How does a small helical protein hold on to a surface made mostly of strand and loop? This site on the osmotically inducible protein OsmC offered small hydrophobic side chains, exposed backbone groups and scattered charges, so a binder had to cover the greasy parts without stranding polar groups away from water. All structures and binding effects described here came from computation, not from laboratory measurement.

The target sequence: MTQDTNPAPGTVSPAPQPGTQPALWVERTGGRRYVGRSARGGEVQLGGLDVEGTFTPGELLKIALAACTGFASDVTLARRLGDDYAATVHVAGVSDPEEDRYPVLTERLELDLSGLDDEARERLLTVVNRAVDASCTVGRTLKAGATVELTIASVSTTE

The starting binder, a 65-residue minibinder: GVARMLELEERMDPEAFFEAHLLAEEKADLYLKNPGDEEIKKEFLELFKILMRFYRKYKAKYGKN

A model of the two together, with the target as the first chain:
């Protein structure tokens, strides 16, 4: 009982299927418009470049990489700059018009290092680069490449 | 434009490399929004060609291949 009990959402719904709850999915809401969702209540709006308030899939790939860099460096940076340090990770990449892929993705991590002398800055940058290289799952996945498998299934869309 | 991209390639430092990607990305977005505009297409393809040449020099200099 000491746990935070959520209301019982979907109490009118049938029992969930055992072991089949999807973790992530994307639902089409219109032409070139989708909503991404997670079982944890995450939500993101996806759309083409002309759709206000959305991200393209490529933009989300870039944001995922930038966020992963932030997560991978966080413990190191907080330890040396303080728990309230500020950081911004910028990210850019251009799709090859023939191959339709990003041959290069580049990031810039911006920090306030004004409180560190040159030696401390160099040590910090070395440790941060090492942490990112070792721990950024998104970055390591992009560098190695991944196999992608698609299965197409027919389901009822009557409602 | 192309002239700015050539300046960035000549600098050949990490900030120039990042700025070069921002510049090309901006034109790529314009191209995707205006697929029938031959002038936008021509400029984007030229910027991309220079950017890839810049990348090949950059990774040779910084050892990430």
């Amino acid at each position: 009982m000491t746990q935070d009990t959520n209301p019982a959402p979907g109490t009118v719904s049938p029992a969930p299927q055992p072991g089949t709850q999807p973790a992530l999915w994307v639902e089409r809401t219109g032409g070139r418009r989708y909503v991404g969702r997670s079982a944890r209540g995450g939500e993101v709006q996806l759309g083409g470049l002309d759709v206000e308030g959305t991200f393209t899939p490529g933009e989300l790939l870039k944001i995922a990489l930038a966020a992963c860099t932030g997560f991978a460096s966080d413990v190191t940076l907080a330890r040396r700059l303080g728990d309230d340090y500020a950081a911004t990770v910028h990210v850019a990449g251009v799709s090859d018009p023939e191959e339709d892929r990003y041959p290069v993705l580049t990031e810039r991590l911006e920090l306030d290092l004004s409180g560190l002398d040159d030696e401390a800055r160099e040590r910090l940058l070395t440790v941060v680069n090492r942490a990112v290289d070792a721990s950024c799952t998104v970055g390591r996945t992009l560098k190695a490449g991944a196999t992608v498998e698609l299965t197409i299934a027919s389901v009822s869309t009557t409602e | 434009g192309v002239a700015r991209m050539l300046e960035l390639e000549e600098r050949m430092d990490p900030e120039a490399f990042f700025e070069a990607h921002l510049l090309a990305e901006e034109k790529a977005d314009l191209y995707l929004k205006n697929p029938g505009d031959e002038e936008i297409k021509k400029e984007f393809l030229e910027l991309f060609k220079i950017l890839m040449r810049f990348y090949r020099k950059y990774k040779a200099k910084y050892g990430k291949n």

The binder's second helix ran from the target's Arg108, across the strand residues His90 to Ala92, to its Leu49. The third helix covered the target's loop residues from Val94 to Val104. Each design was built on, and compared with, the best so far, which I call the incumbent.

The predicted effect of Glu25Phe with Leu51Phe was much weaker binding. The binder's Glu25 had formed a salt bridge with the target's Lys62 and a hydrogen bond to the backbone of its Gly93, while Leu51 had rested against the target's Val94. Phenylalanine could supply neither polar interaction, a plausible cause, but the variant could not be placed reliably and the two substitutions could not be separated.

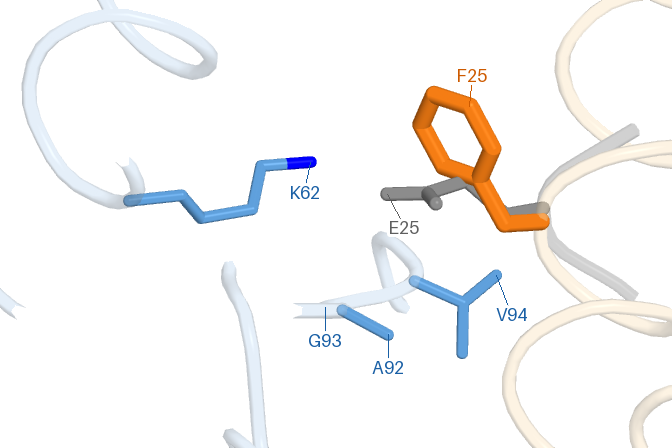
Glu25Phe by the target's Lys62, Ala92, Gly93 and Val94, with the old side chain gray, the new one orange and target residues blue. Each close-up shows one of several predicted models, with close polar atoms joined by dashes; the description keeps to bonds found in a majority of the models.

For Phe17Leu with Glu25Leu, the predicted change in binding was a large decrease. Again no trustworthy complex emerged. Position 17 gave up the ring that had lain against the target's Val104, and position 25 again lost its carboxylate. Suspicion fell on that shared loss, though neither design isolated it.

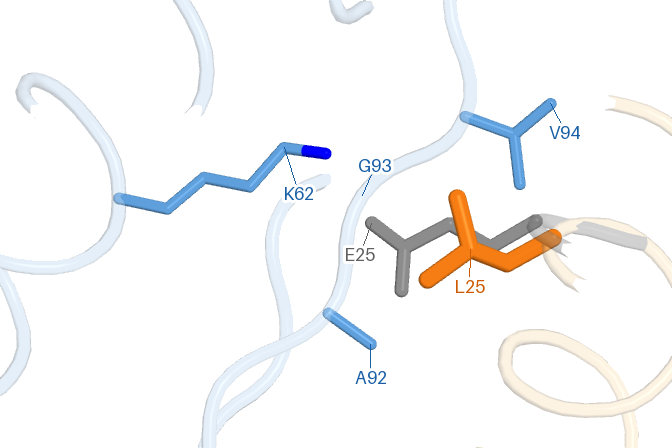
Glu25Leu near the target's Lys62, Ala92, Gly93 and Val94.

Carrying Phe17Met and Phe18Asn, the binder was predicted to fall far short of the incumbent. Its position on the target became uncertain. The binder's Phe18 had spanned neighboring target strands, contacting His90 to Ala92 and Thr106 to Arg108. A small polar amide would cover that flat patch poorly, although losing the ring at 17 may have mattered too.

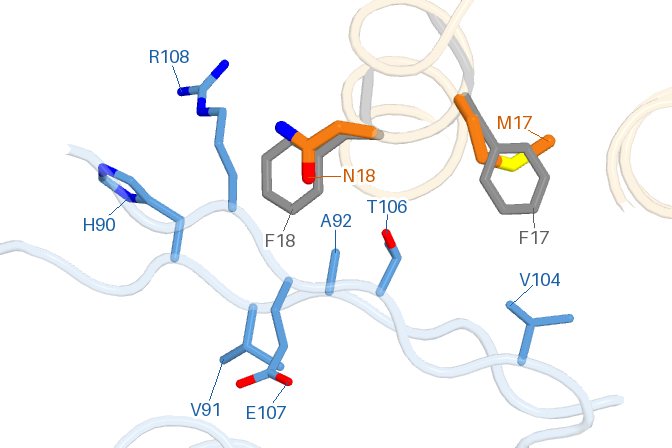
Phe18Asn and Phe17Met overlaid on the earlier design's pose, by the target's His90 to Ala92, Val104 and Thr106 to Arg108.

The His21Asn variant was expected to bind about as well as the incumbent. Histidine had touched the target's Val104 and Thr106, and the smaller asparagine kept only Thr106. Nearby, the binder's Ala24 gained contact with the target's Val94 while Leu51 lost it, among other shifts that seemed to cancel out. The starting binder remained the incumbent.

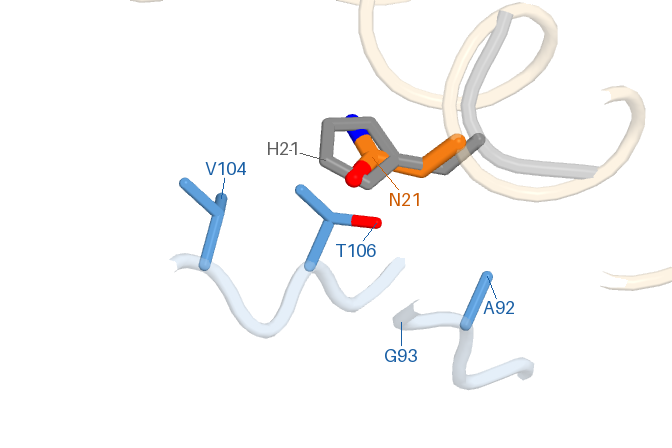
His21Asn among the target's Ala92, Gly93, Val104 and Thr106.

Asp29Asn appeared to leave predicted binding essentially unchanged. Acid and amide both lay against the target's Leu49, suggesting that the charge was dispensable there. The binder's Glu25 lost its hydrogen bond to the target's Gly93 without evident cost. The substitution was not kept.

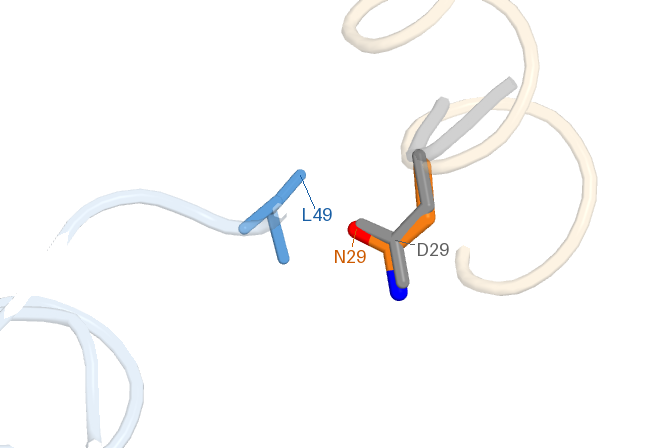
Asp29Asn beside the target's Leu49.

The computed effect of His21Asn with Lys33Leu was stronger binding, and this design became the incumbent. Asn21 again touched the target's Thr106. The binder's Lys33 had contacted the target's Leu49, and leucine reached its Asp50 as well, while Phe48 gained the target's Pro103. Since His21Asn alone had been neutral, Lys33Leu probably made the difference, perhaps by giving Leu49 a fully nonpolar partner, though it may have needed Asn21 alongside it.

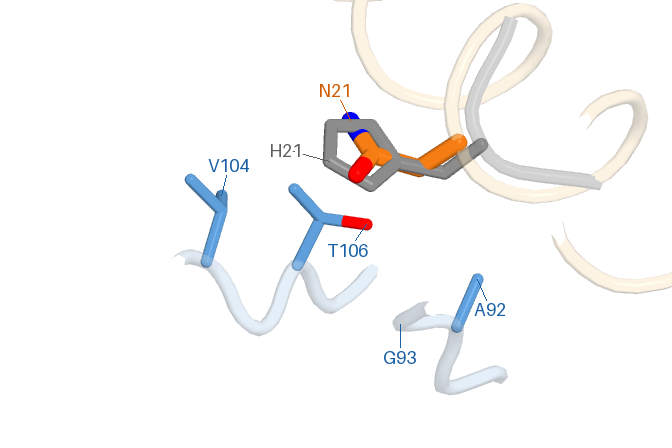
His21Asn with the target's Ala92, Gly93, Val104 and Thr106.

For Asn21Met with Phe48Glu, the predicted change was a decrease in binding. Methionine reached more of the target than asparagine had, adding Ala92, Gly93 and Val104. However, the binder's Phe48 had covered the target's Val94, Asp96, Pro97 and Pro103, whereas glutamate held only Pro97 and brought its negative charge close to Asp96. Lost coverage and repulsion offered the readiest explanation, without clearing the methionine.

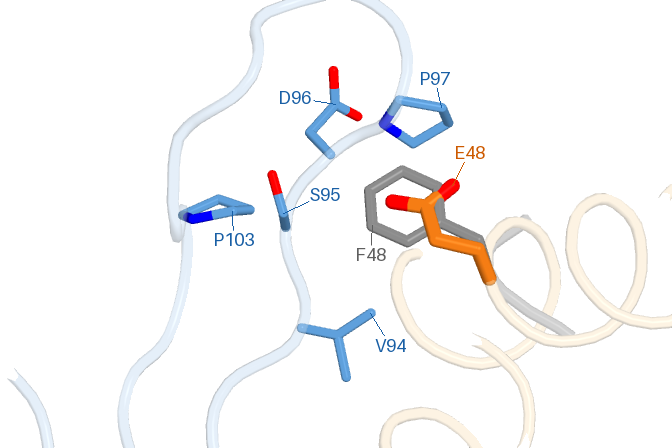
Phe48Glu facing the target's Val94, Ser95, Asp96, Pro97 and Pro103.

With Lys64Met, the binder was predicted to match the incumbent, which stayed in place. Lys64, in the binder's tail, had formed a salt bridge with the target's Asp133, and methionine found no lasting partner. An ion pair on a loose, wet terminus often contributes little, which would fit this result.

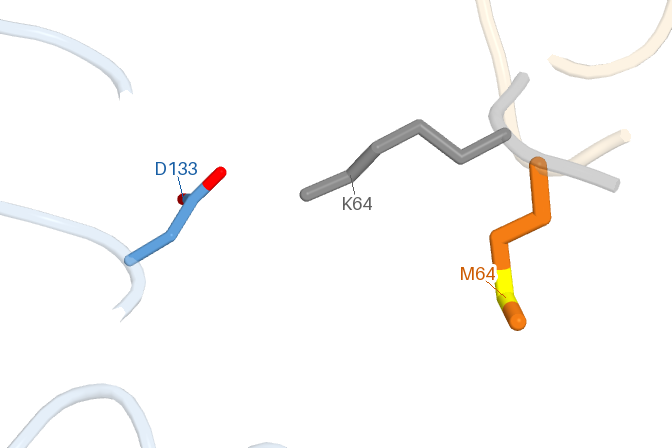
Lys64Met and the target's Asp133.

The variant with Ala24Arg and Lys64Arg was expected to bind far less avidly than the incumbent. It had no dependable placement on the target. Arginine at 64 preserved the charge at a position that had just tolerated methionine. The likelier culprit was therefore position 24, where a long, charged side chain replaced a methyl group tucked against the target's Val94.

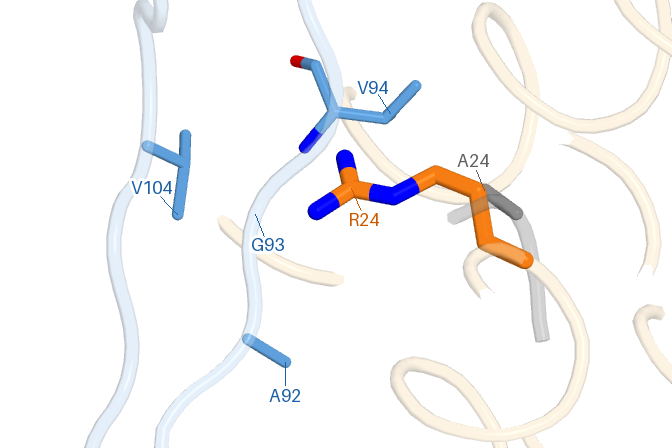
Ala24Arg near the target's Ala92, Gly93, Val94 and Val104.

Asp29Leu appeared to impair predicted binding severely. Leucine still touched the target's Leu49, but the binder's Leu33 lost both that residue and the target's Asp50. The new side chain may have disturbed its neighbor one helical turn away. Given the earlier tolerance of asparagine, position 29 seemed to suit a compact polar residue, charged or not.

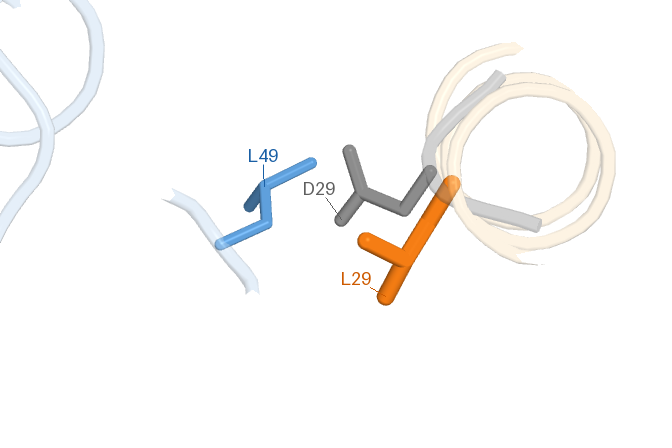
Asp29Leu next to the target's Leu49.

The expected effect of Ala24Asn with Leu45Phe was weaker binding. Both positions kept their target partners, Val94 for 24 and Pro97 for 45, so the contacts did not explain the decline. An amide pressed against valine might have paid for shedding water, but the larger ring at 45 could equally have been responsible.

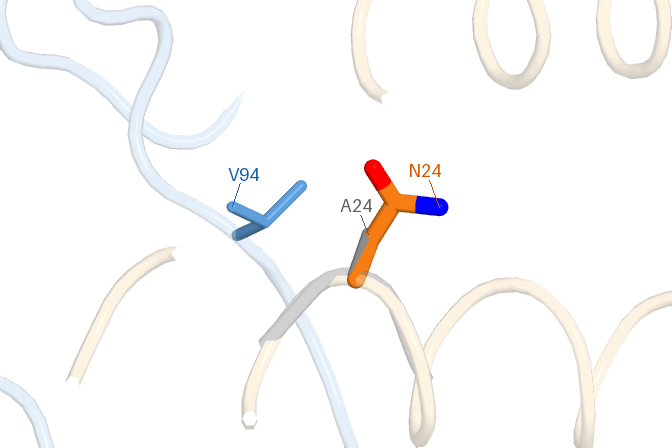
Ala24Asn against the target's Val94.

For Ala28Gly with Phe44Trp, the predicted change was an increase in binding, and both were carried forward. Ala28 had only grazed the target's Val94, and glycine made no persistent contact. Tryptophan kept the target's Pro97, a good partner for an aromatic face, but gave up Val94. Elsewhere the binder's Glu25 gained the target's Val94 and Met52 gained its Val104. The helices may have settled more closely, though neither substitution could claim sole credit.

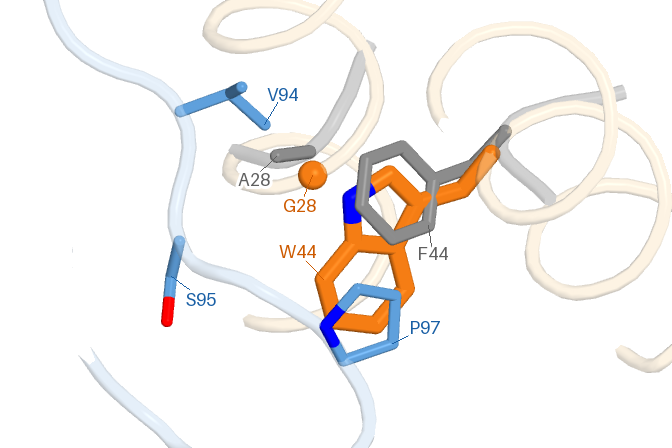
Phe44Trp and Ala28Gly around the target's Val94, Ser95 and Pro97.

Carrying Glu15Asp, the binder was predicted to underperform the incumbent by a wide margin. The binder's Glu15 had both lain along the target's Arg108 and formed a salt bridge with it. Aspartate kept the charge but was one methylene shorter, so reach may have mattered. With no credible complex to inspect, the size of the loss remained unexplained.

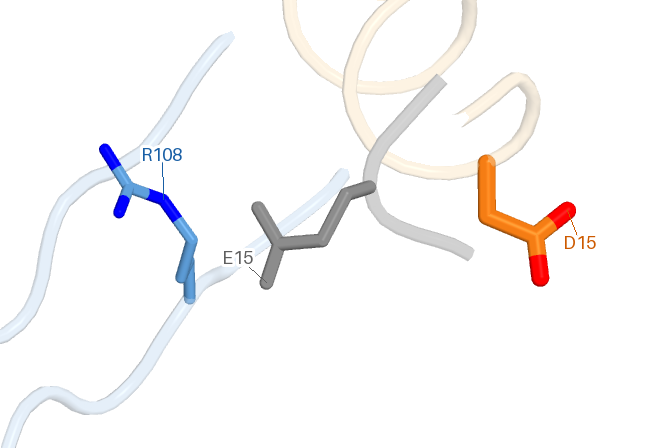
Glu15Asp overlaid on the earlier design's pose, beside the target's Arg108.

The Glu25Ala variant was expected to bind less avidly than the incumbent. Alanine retained the target's Val94 but lost the salt bridge to its Lys62 and the hydrogen bond to Gly93, and the binder's Asn21 slipped off the target's Thr106. This single substitution supported a real role for the glutamate. The steeper losses with phenylalanine and leucine could have reflected their bulk or the accompanying substitutions.

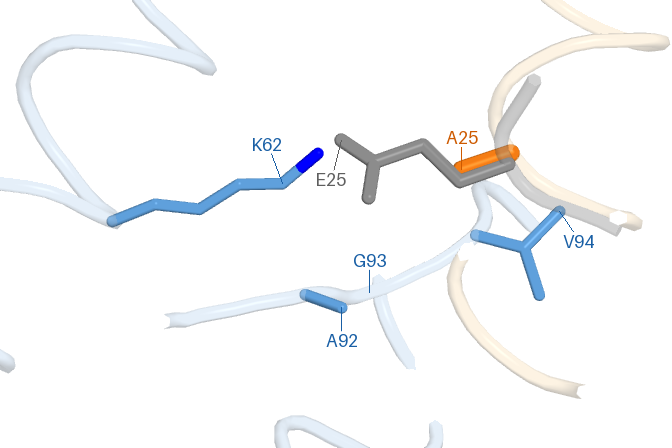
Glu25Ala with the target's Lys62, Ala92, Gly93 and Val94.

Asn21Lys with Phe48Tyr appeared to weaken predicted binding drastically. The variant could not be positioned with any certainty. In the current incumbent, the binder's Asn21 hydrogen-bonded to the target's Thr106 and to the backbone of its Ala92, Val94 and Val104. Lysine could hardly reproduce that compact network, while tyrosine added a hydroxyl to a ring already fitted against the target's loop. Either might have been disruptive.

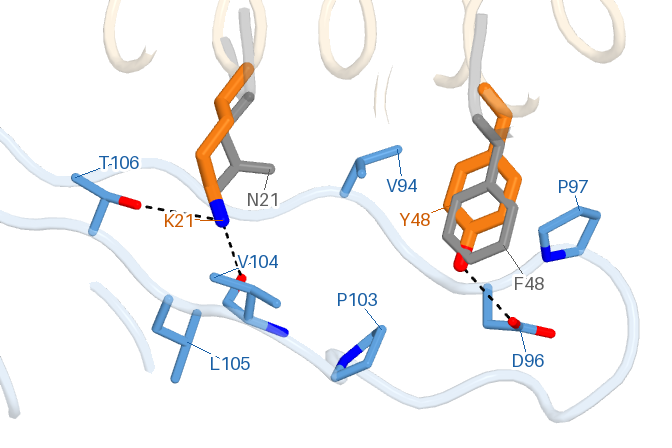
Asn21Lys and Phe48Tyr by the target's Val94, Asp96, Pro97 and Pro103 to Thr106.

The predicted effect of Leu51Phe on its own was stronger binding, making it the new incumbent. Leucine had been only just within reach of the target's Val94, whereas phenylalanine contacted both Val94 and Val104, apparently filling spare hydrophobic space. The binder's Asn21 also gained the target's Gly93. The same substitution had been in the very first design, which pointed to Glu25Phe as the trouble there, although the background had since changed.

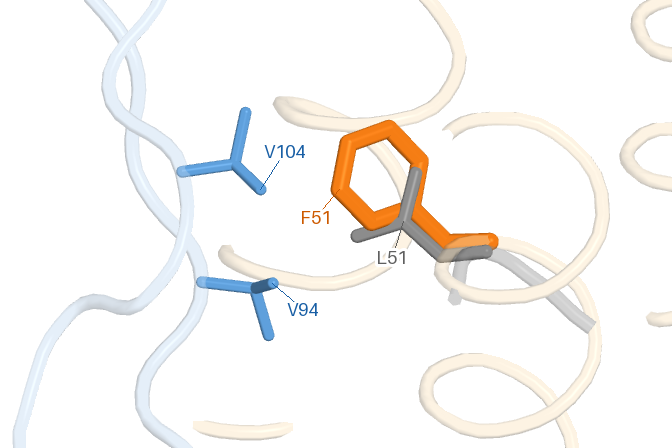
Leu51Phe with the target's Val94 and Val104.

For Gly28Ala with Trp44Tyr, the predicted change in binding was negligible, so neither was adopted. The restored alanine merely brushed the target's Val94 and Ser95. Tryptophan had by now been resting on the target's Ser95 and Pro97, and tyrosine kept Pro97 while hydrogen-bonding to the side chain and backbone of Ser95. Those bonds may have just replaced bonds to water, or the two substitutions may have offset each other.

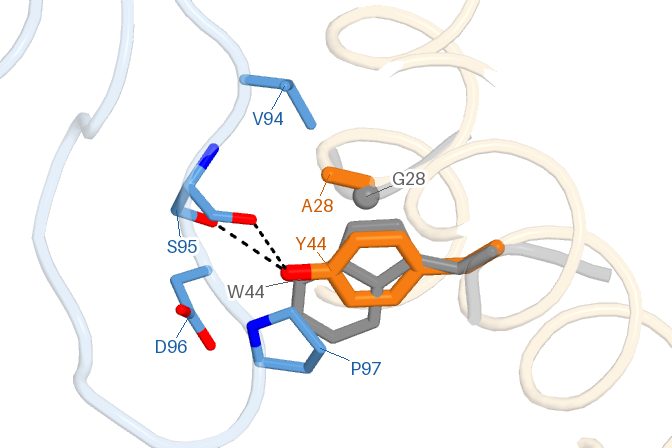
Trp44Tyr and Gly28Ala alongside the target's Val94, Ser95, Asp96 and Pro97.

With Phe17Asp, the binder was predicted to perform far below the incumbent. No convincing arrangement of the two chains was found. The binder's Phe17 had covered the target's Val104 and Thr106, where a short carboxylate would offer little nonpolar surface and be costly to bury. The earlier leucine and methionine results were consistent with a preference for the ring, though both involved a second substitution.

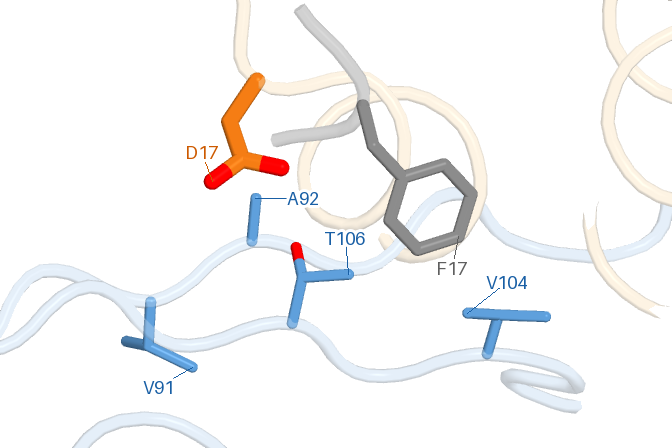
Phe17Asp overlaid on the earlier design's pose, near the target's Val91, Ala92, Val104 and Thr106.

The best design overall combined His21Asn, Ala28Gly, Lys33Leu, Phe44Trp and Leu51Phe. It was predicted to bind far better than the starting binder, with a confidently modelled interface.

Its sequence: GVARMLELEERMDPEAFFEANLLAEEKGDLYLLNPGDEEIKKEWLELFKIFMRFYRKYKAKYGKN

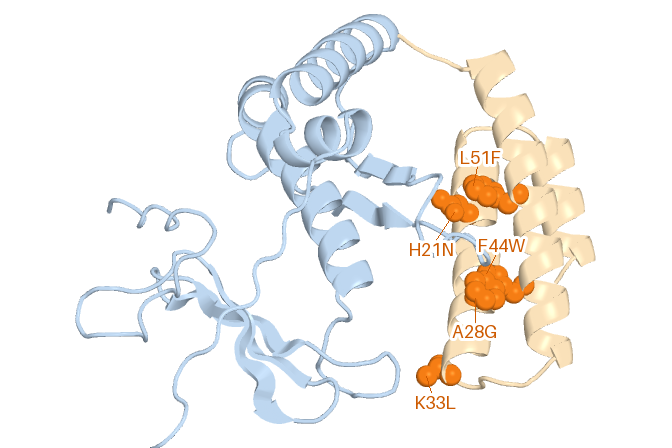
The final complex, with the target pale blue, the binder pale orange and side chains that differ from the start as orange spheres.

For this target, the predictions favored aromatic coverage around a polar center. Binder phenylalanines at 17 and 18 covered the target's strands and Val104, Phe48 covered its loop from Val94 to Pro103, and Phe51 spanned its Val94 and Val104. Position 44 suited an aromatic against the target's Pro97, either tryptophan alongside Gly28 or tyrosine alongside Ala28. Between these patches, the favored residues were asparagine at 21 for the target's exposed backbone, glutamate at 25 for its Lys62 and Gly93, and alanine at 24 against its Val94. Around the target's Leu49, the predictions preferred leucine at 33 and a compact polar residue at 29.

They argued against an acid at 17, leucine at 29, removing the carboxylate at 25 and shortening Glu15, even though its salt bridge was not among the final contacts. Less certainly, since the evidence came from paired substitutions, they discouraged a small polar residue at 18, lysine at 21, larger residues at 24 and a negative charge at 48 beside the target's Asp96.